# Shaping a helical minibinder for the signal transduction protein TRAP

A binder for this site on the bacterial signal transduction protein TRAP faces a problem of mixed chemistry. Phenylalanines and methionines lie among charged and polar groups, so it must cover greasy surface without stranding groups that need water or a hydrogen-bond partner.

Target sequence: MYIVTNRIKMKKGFAEKFAPMFTKGGALQEMKGFIKVETWNIQDIEDNDELHVNMWWETLEDFEVWKNSDAFKQAHNRGDSSKDQGESPMLGSEIVVAKVETTTE

Starting binder sequence: SEEIEREARDIVDILEFMIEQGFIRSEAELRDHLAMGLRMLAEEQGLSEREVERDFDRIFRLLLEALRRANQ

Backbone model:
């Protein structure tokens, strides 16, 4: 079992406000091997908010099928997304992949 | 007002990020997420659902057009 986390840095106040959008539901929750998604509002950060969007997958291959099948992103590419960078609530992100080795229960 | 316009722009920026990261994968999903974002804005600003719905289709089409133009 794997956890794929999107670690999203946001302007202060935005993680709590917009977290529901990341768990609203859609095609993701119907994918083979998808288990759940959960958002974590990271505490004790002074200068910004940080929201972690955690996806549980049965296998890494199932996640990769989902990741590589995004026809919608390819059809909606924008060339000038940097023009509003200073006003965007989204300050940056990174993806971390972890294998679940042990768990209680 | 300027605060409402700024908050609408924040919603659009978050939706674009979600498309880029693969959380929104169809026009139907984009429409549903935009509706959610506009309702959140309406509740915060004390606007009625009718006021939000009046602009919803226009904003949605403008968003789709803006996202598609980059490909030409």
């Amino acid at each position: 079992m794997y956890i794929v986390t999107n670690r999203i840095k946001m302007k202060k106040g935005f993680a709590e406000k917009f977290a529901p959008m990341f768990t609203k539901g859609g095609a993701l929750q119907e994918m083979k091997g998808f288990i759940k998604v959960e958002t974590w509002n990271i505490q004790d950060i002074e200068d910004n908010d940080e929201l972690h969007v955690n996806m549980w997958w049965e296998t890494l291959e199932d996640f990769e099928v989902w990741k590589n099948s995004d026809a919608f992103k390819q059809a909606h590419n924008r060339g000038d997304s940097s023009k509003d960078q200073g006003e965007s609530p989204m300050l940056g992100s990174e993806i971390v992949v972890a294998k679940v080795e042990t768990t209680t229960e | 007002s300027e605060e409402i316009e700024r908050e609408a722009r924040d919603i659009v920026d978050i939706l674009e990020f979600m498309i880029e990261q693969g959380f929104i994968r169809s026009e139907a999903e984009l429409r549903d997420h935009l509706a959610m974002g506009l309702r959140m804005l309406a509740e915060e600003q004390g606007l009625s659902e009718r006021e939000v719905e009046r602009d919803f289709d226009r904003i949605f089409r403008l968003l789709l057009e803006a996202l598609r133009r980059a490909n030409q």

The binder has 72 residues in three helices. Target residues are always marked as such below; all others are the binder's. Each trial makes substitutions in the current lead, the best design so far, and is compared with it. All structures and effects on binding are computational predictions, not measurements.

## Helix 1 and the adjoining loop

Trial 1, I14V at the center of the interface together with two nearby changes, is written I14->V + E20->R + F23->Y and gives a better predicted binder. In the loop, Y23 keeps its ring against target F22 and V53 and adds a hydrogen bond to target N6. That bond plausibly helps, though its effect is not isolated. V14 retains target F18 and M90 but loses target P89, while R20 only grazes target K73. All three substitutions carry forward.

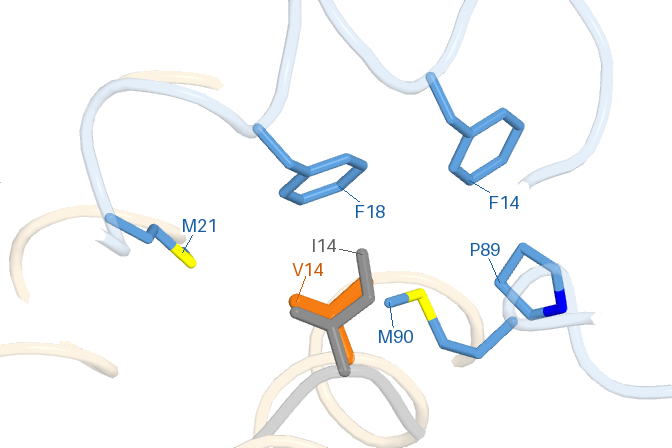
I14->V, with the old side chain gray, the new one orange, and target residues including F18, P89 and M90 blue. These views use one predicted model apiece and draw its polar contacts as dashes; the text counts only contacts that most of the models share.

Trial 2, F17->L + G22->N + R68->Q, yields a poorer predicted binder. N22 adds hydrogen bonds to target W66 and S69, but neighboring R25 loses its salt bridge to target D70, and the smaller L17 no longer reaches target S93. These losses may outweigh the new bonds. Position 68 lies outside the interface.

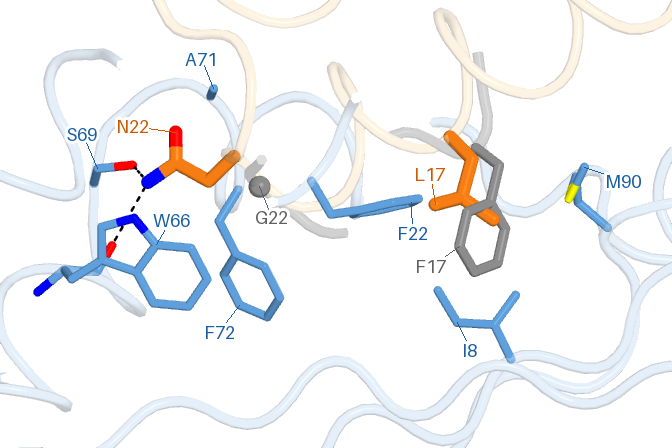
F17->L + G22->N, with target I8, F22, W66, S69 and M90.

With R20->I + I24->Q + E29->F + L64->T, trial 3 is expected to be a much weaker binder. F29 rests against target G25 and G26 but cannot reproduce the glutamate's hydrogen bond to the backbone of target A27. The binder shifts, losing the links from Y23 to target N6 and from R25's charge to target D70.

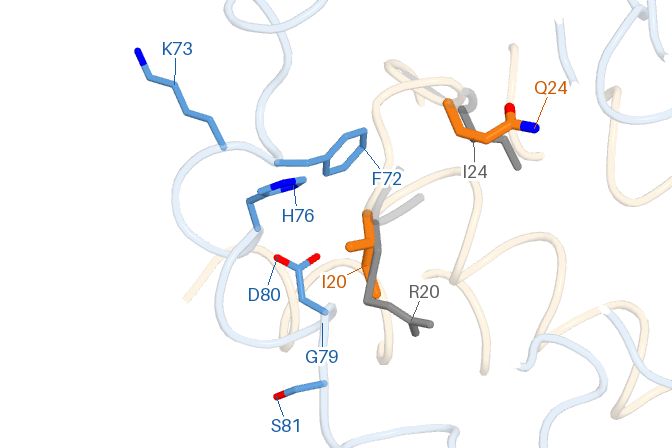
R20->I + I24->Q, with target F72, K73 and H76.

## Helix 2 and the flanks of the site

Trial 4 introduces G37->A + L38->A + E43->R + E44->D and is expected to be a stronger binder. D44 preserves the salt bridge to target K17, A37 only brushes target M21, and positions 38 and 43 have no lasting target contact. Elsewhere, E27 meets target F72 and D32 meets target K24. Alanine favors a helix more than glycine does and may steady helix 2, but the substituted residues' own contacts do not explain the gain. This design becomes the current lead.

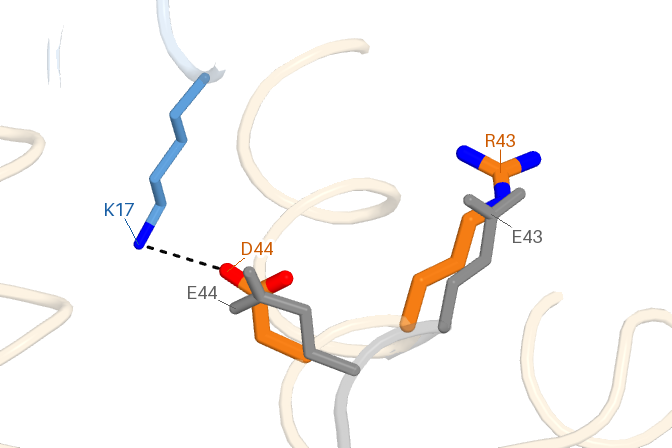
E44->D + E43->R, with target K17.

In trial 5, I19->Y + R20->Q + M40->Y produces a much poorer predicted binder. I19 lies against target F72, K73 and H76, whereas Y19 finds no stable partner. M40 covers target K17, F18 and M21, whereas Y40 merely skims the surface. Rigid rings seem to fit these places less well than the side chains they replace.

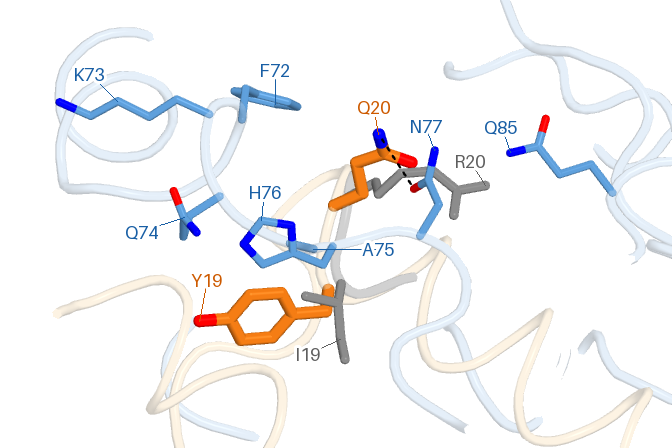
I19->Y + R20->Q, with target F72, K73, H76 and N77.

Trial 6, E7->I + G22->R + D32->N + D44->L, is expected to be a far weaker binder. E7 and D44 both form salt bridges with target K17, and their hydrophobic replacements cannot balance its charge. R22 gains a salt bridge to target D70, but apparently this does not compensate.

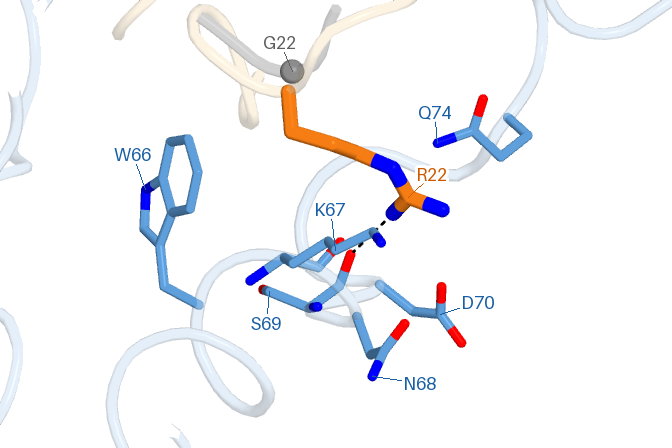
G22->R, with target W66, K67 and D70.

## The central nonpolar surface and its polar border

D13->Q + M18->I + D32->Q + M36->L makes trial 7 a poorer predicted binder. I18 still meets target M21 and F22, and L36 still meets target P20 and M21, while Q32 has only a loose hold on target K24. The contacts offer little explanation, although branched side chains may adapt to this surface less readily than flexible methionines.

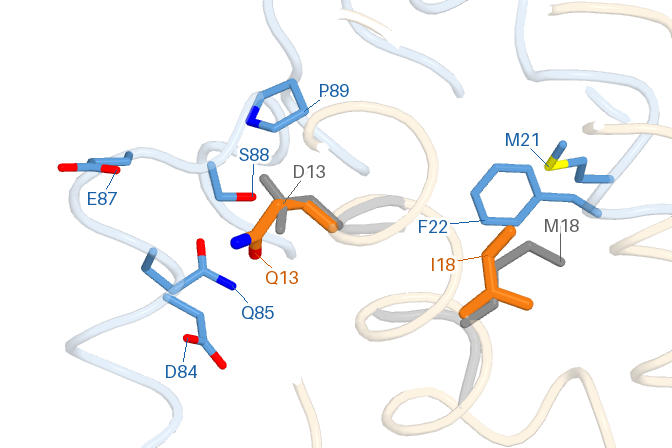
D13->Q + M18->I, with target M21, F22, S88 and P89.

Trial 8 combines V14->A + M36->L + D44->E and is expected to be a weaker binder. A14 touches target F18 and M21 but gives up target M90, and I11 loses target F18. Since E44 maintains the salt bridge to target K17, an underfilled space at position 14 is one reasonable explanation; the change at 36 may also contribute.

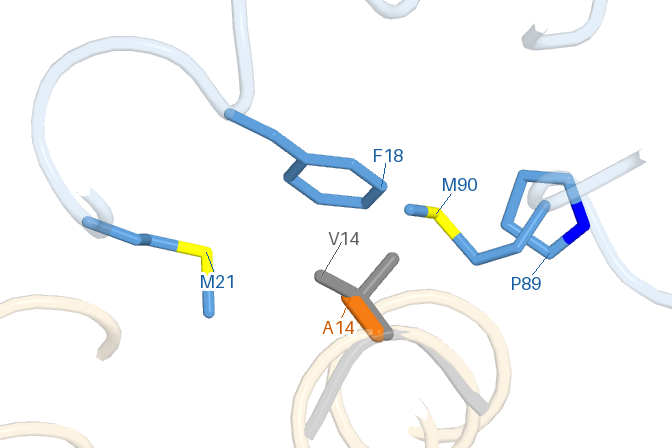
V14->A, with target F18, M21, P89 and M90.

In trial 9, L15->W + E16->D + Q21->K + L30->I gives a much poorer predicted binder. Q21 hydrogen-bonds to target N6, and lysine, which trades a neutral amide for a charge, does not keep that bond. W15 settles against target M21, while H33 loses its hydrogen bond to the same residue's backbone. The extra nonpolar contact seems a poor exchange for these bonds.

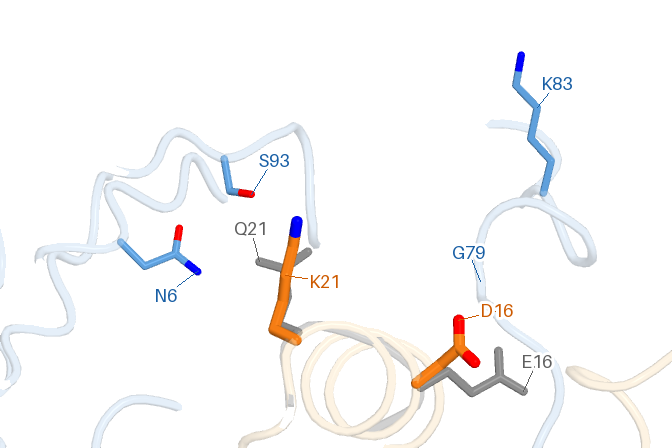
Q21->K + E16->D, with target N6, G79, K83 and S93.

Trial 10, F17->Q + S26->L + A70->I, is a poorer predicted binder. F17 spans target I8, F22, M90 and S93, but Q17 retains only target M90. A polar amide is probably a poor match for this largely hydrophobic pocket, even though new hydrogen bonds join R20 to target N77 and Q21 to target S93.

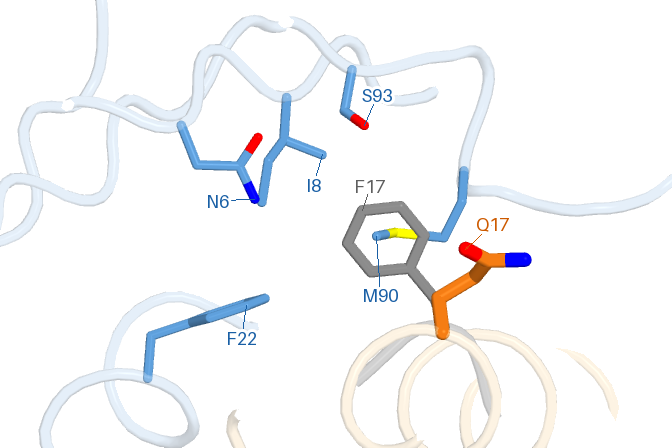
F17->Q, with target I8, F22, M90 and S93.

With I19->Y + I24->K + H33->A, trial 11 is expected to be a much weaker binder. Alanine removes both H33's hydrogen bond to the backbone of target M21 and its contact with target K24. Y19 now bonds to the backbone of target F72, but the binder moves and L30 loses that residue. Either the bulk at 19 or the missing histidine could unsettle the fit.

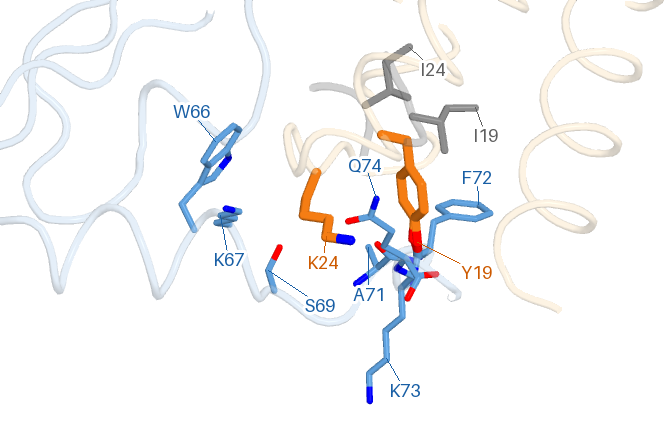
I19->Y + I24->K, with target F72, K73 and Q74.

Trial 12 makes I4->V + Y23->F + D44->E + A70->R, and the result is a poorer predicted binder. F23 still lies against target F22 and V53 but lacks the hydroxyl that bonds to target N6, consistent with the reading of trial 1. The salt bridges to target K17 also disappear, so the hydroxyl cannot take all the blame.

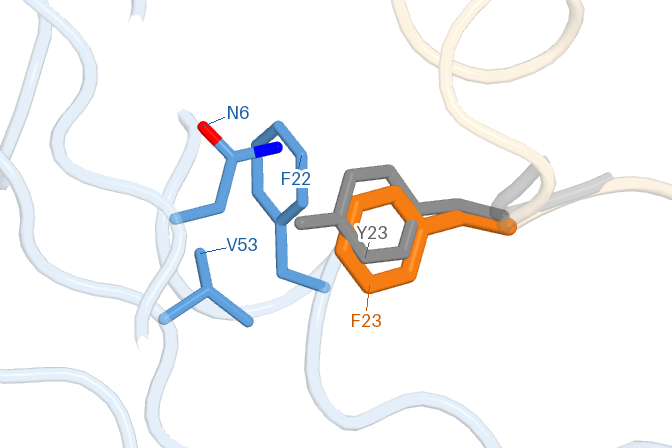
Y23->F, with target N6, F22 and V53.

F17->W + E29->H + A37->V makes trial 13 a far poorer predicted binder. W17 keeps target I8, F22 and M90 but loses target S93, and Q21's hydrogen bond to target N6 breaks. The larger ring may disturb this corner of the site. H29 also trades a bond to the backbone of target A27 for one to target E30.

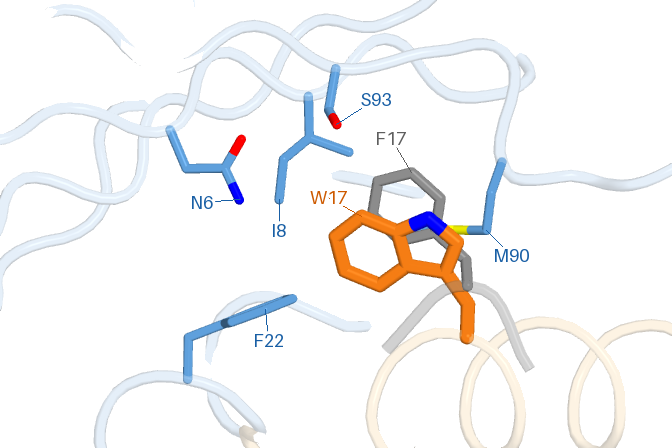
F17->W, with target N6, I8, F22, M90 and S93.

Trial 14, F17->M + R20->Y, is expected to be a weaker binder. M17 holds target F22 and M90 but misses target I8 and S93, suggesting that hydrophobicity without the ring's shape is insufficient. Y20 reaches target A75 and R78, while the binder repositions and I19, E27 and L30 all leave target F72.

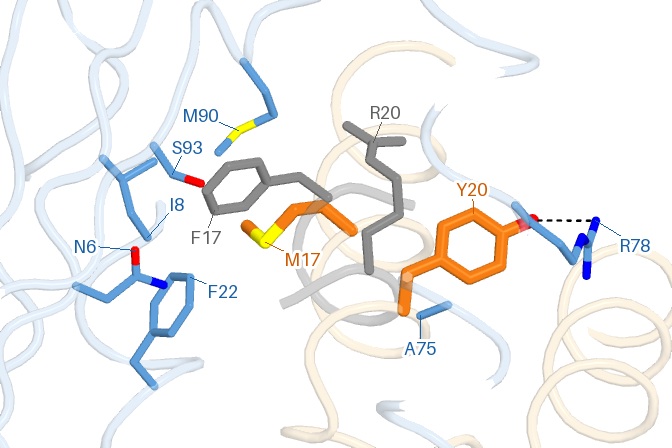
F17->M + R20->Y, with target F22, A75, R78 and M90.

## Along the faces of helices 1 and 2

In trial 15, D10->S + L30->I + D32->G yields a poorer predicted binder. S10 keeps target P89 but loses target F14, and G32 has no side chain to lay against target K24. I30 preserves contact with target F72. Reduced coverage and a more flexible helix 2 are both possible causes.

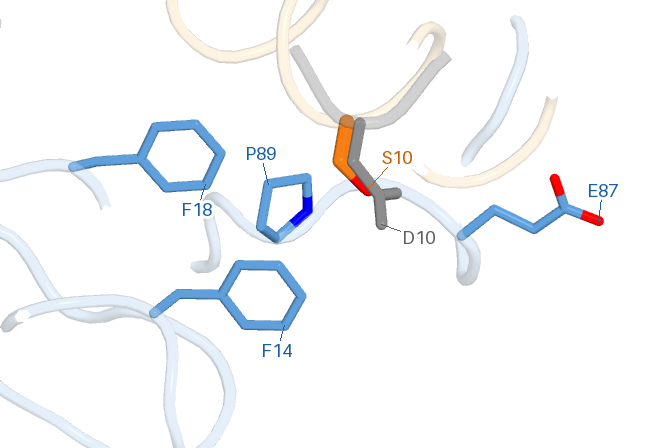
D10->S, with target F14, F18 and P89.

Trial 16 introduces V14->W + R20->N + S26->T + E27->V and is expected to be a much weaker binder. W14 extends to target I8, M10 and F22, but F17 loses target F22, suggesting that the two binder rings compete for space. V27 also gives up the glutamate's hydrogen bond to target H76. Wider contact by one residue need not improve the whole interface.

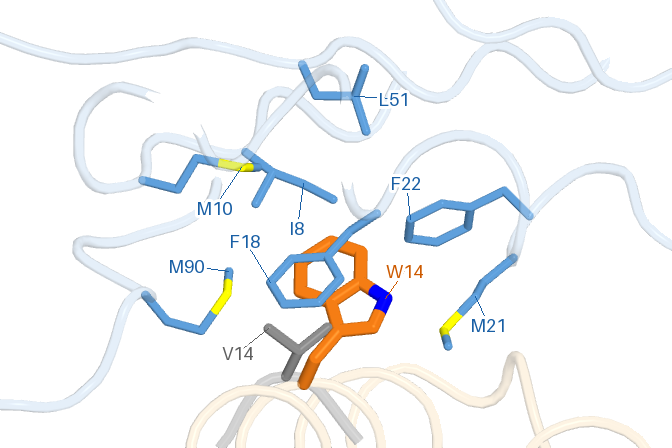
V14->W, with target I8, M10, F18, F22 and M90.

Trial 17, V14->L + N71->Q, gives a better predicted binder. L14 keeps target F18 and M90 and adds target M21 and F22, while F17 stays in its pocket. Q71 only brushes the target, so improved filling by leucine is the likelier explanation, though it is not tested alone. Both substitutions enter the current lead.

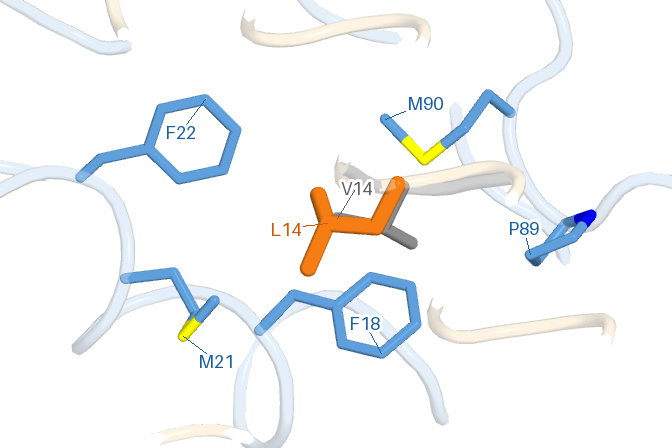
V14->L, with target F18, M21, F22 and M90.

With E7->A + D13->E + D32->E + H33->T, trial 18 is expected to be a weaker binder. E13 avoids the close approach of like charges at target D84, and E32 gains a salt bridge to target K24. However, A7 loses the salt bridge to target K17, and T33 loses the backbone hydrogen bond to target M21. The losses appear to dominate.

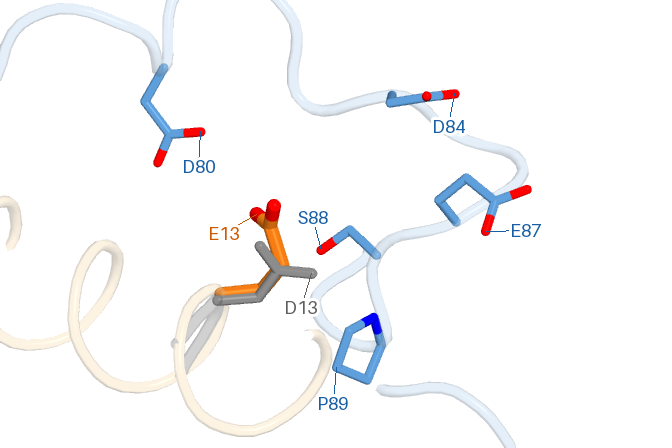
D13->E, with target D84, S88 and P89.

Trial 19, I19->V + S26->T + E27->R, produces a poorer predicted binder. The shorter V19 keeps target F72 but loses target K73. R27 only grazes target F72 and lacks the glutamate's hydrogen bond to target H76. Both changes probably loosen this flank.

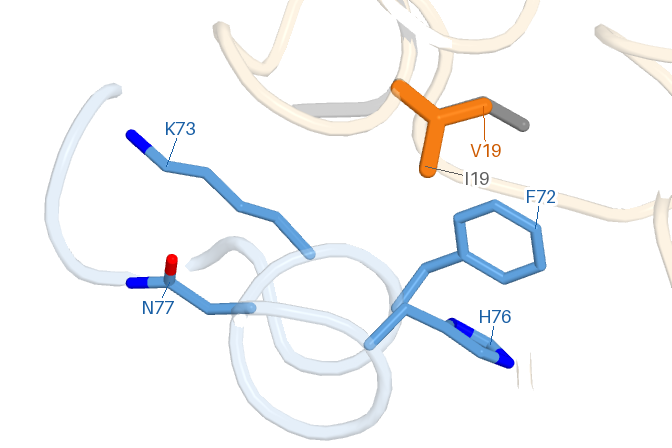
I19->V, with target F72, K73 and H76.

## The whole interface

The best design comes from trial 17 and is a far better predicted binder than the start, with a confidently modelled interface. It carries I14->L + E20->R + F23->Y + G37->A + L38->A + E43->R + E44->D + N71->Q.

Final binder sequence: SEEIEREARDIVDLLEFMIRQGYIRSEAELRDHLAMAARMLARDQGLSEREVERDFDRIFRLLLEALRRAQQ

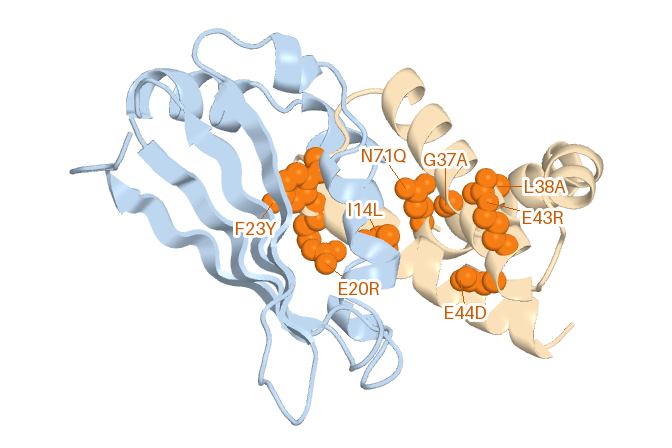
The final complex, with the target pale blue, the binder pale orange, and side chains that differ from the start as orange spheres.

Because every trial changes several residues, the preferences at single positions remain inferences. At the center, the predictions favor hydrophobic side chains of matched size: leucine at 14 against target F18, M21, F22 and M90, and phenylalanine at 17 against target I8, F22, M90 and S93. Around them, they favor keeping methionines at 18, 36 and 40, and isoleucine at 19 beside target F72.

At the border, the predictions favor specific polar partners: Q21 and Y23 for target N6, H33 for the backbone of target M21, E27 for target H76, E29 for the backbone of target A27, and acidic side chains at 7 and 44 for target K17.

They disfavor designs with alanine or tryptophan at 14, tyrosine at 19, or any of the tested replacements for F17. More generally, they favor filling the nonpolar center without crowding it, and avoiding new contacts that come at the cost of the surrounding hydrogen bonds and salt bridges.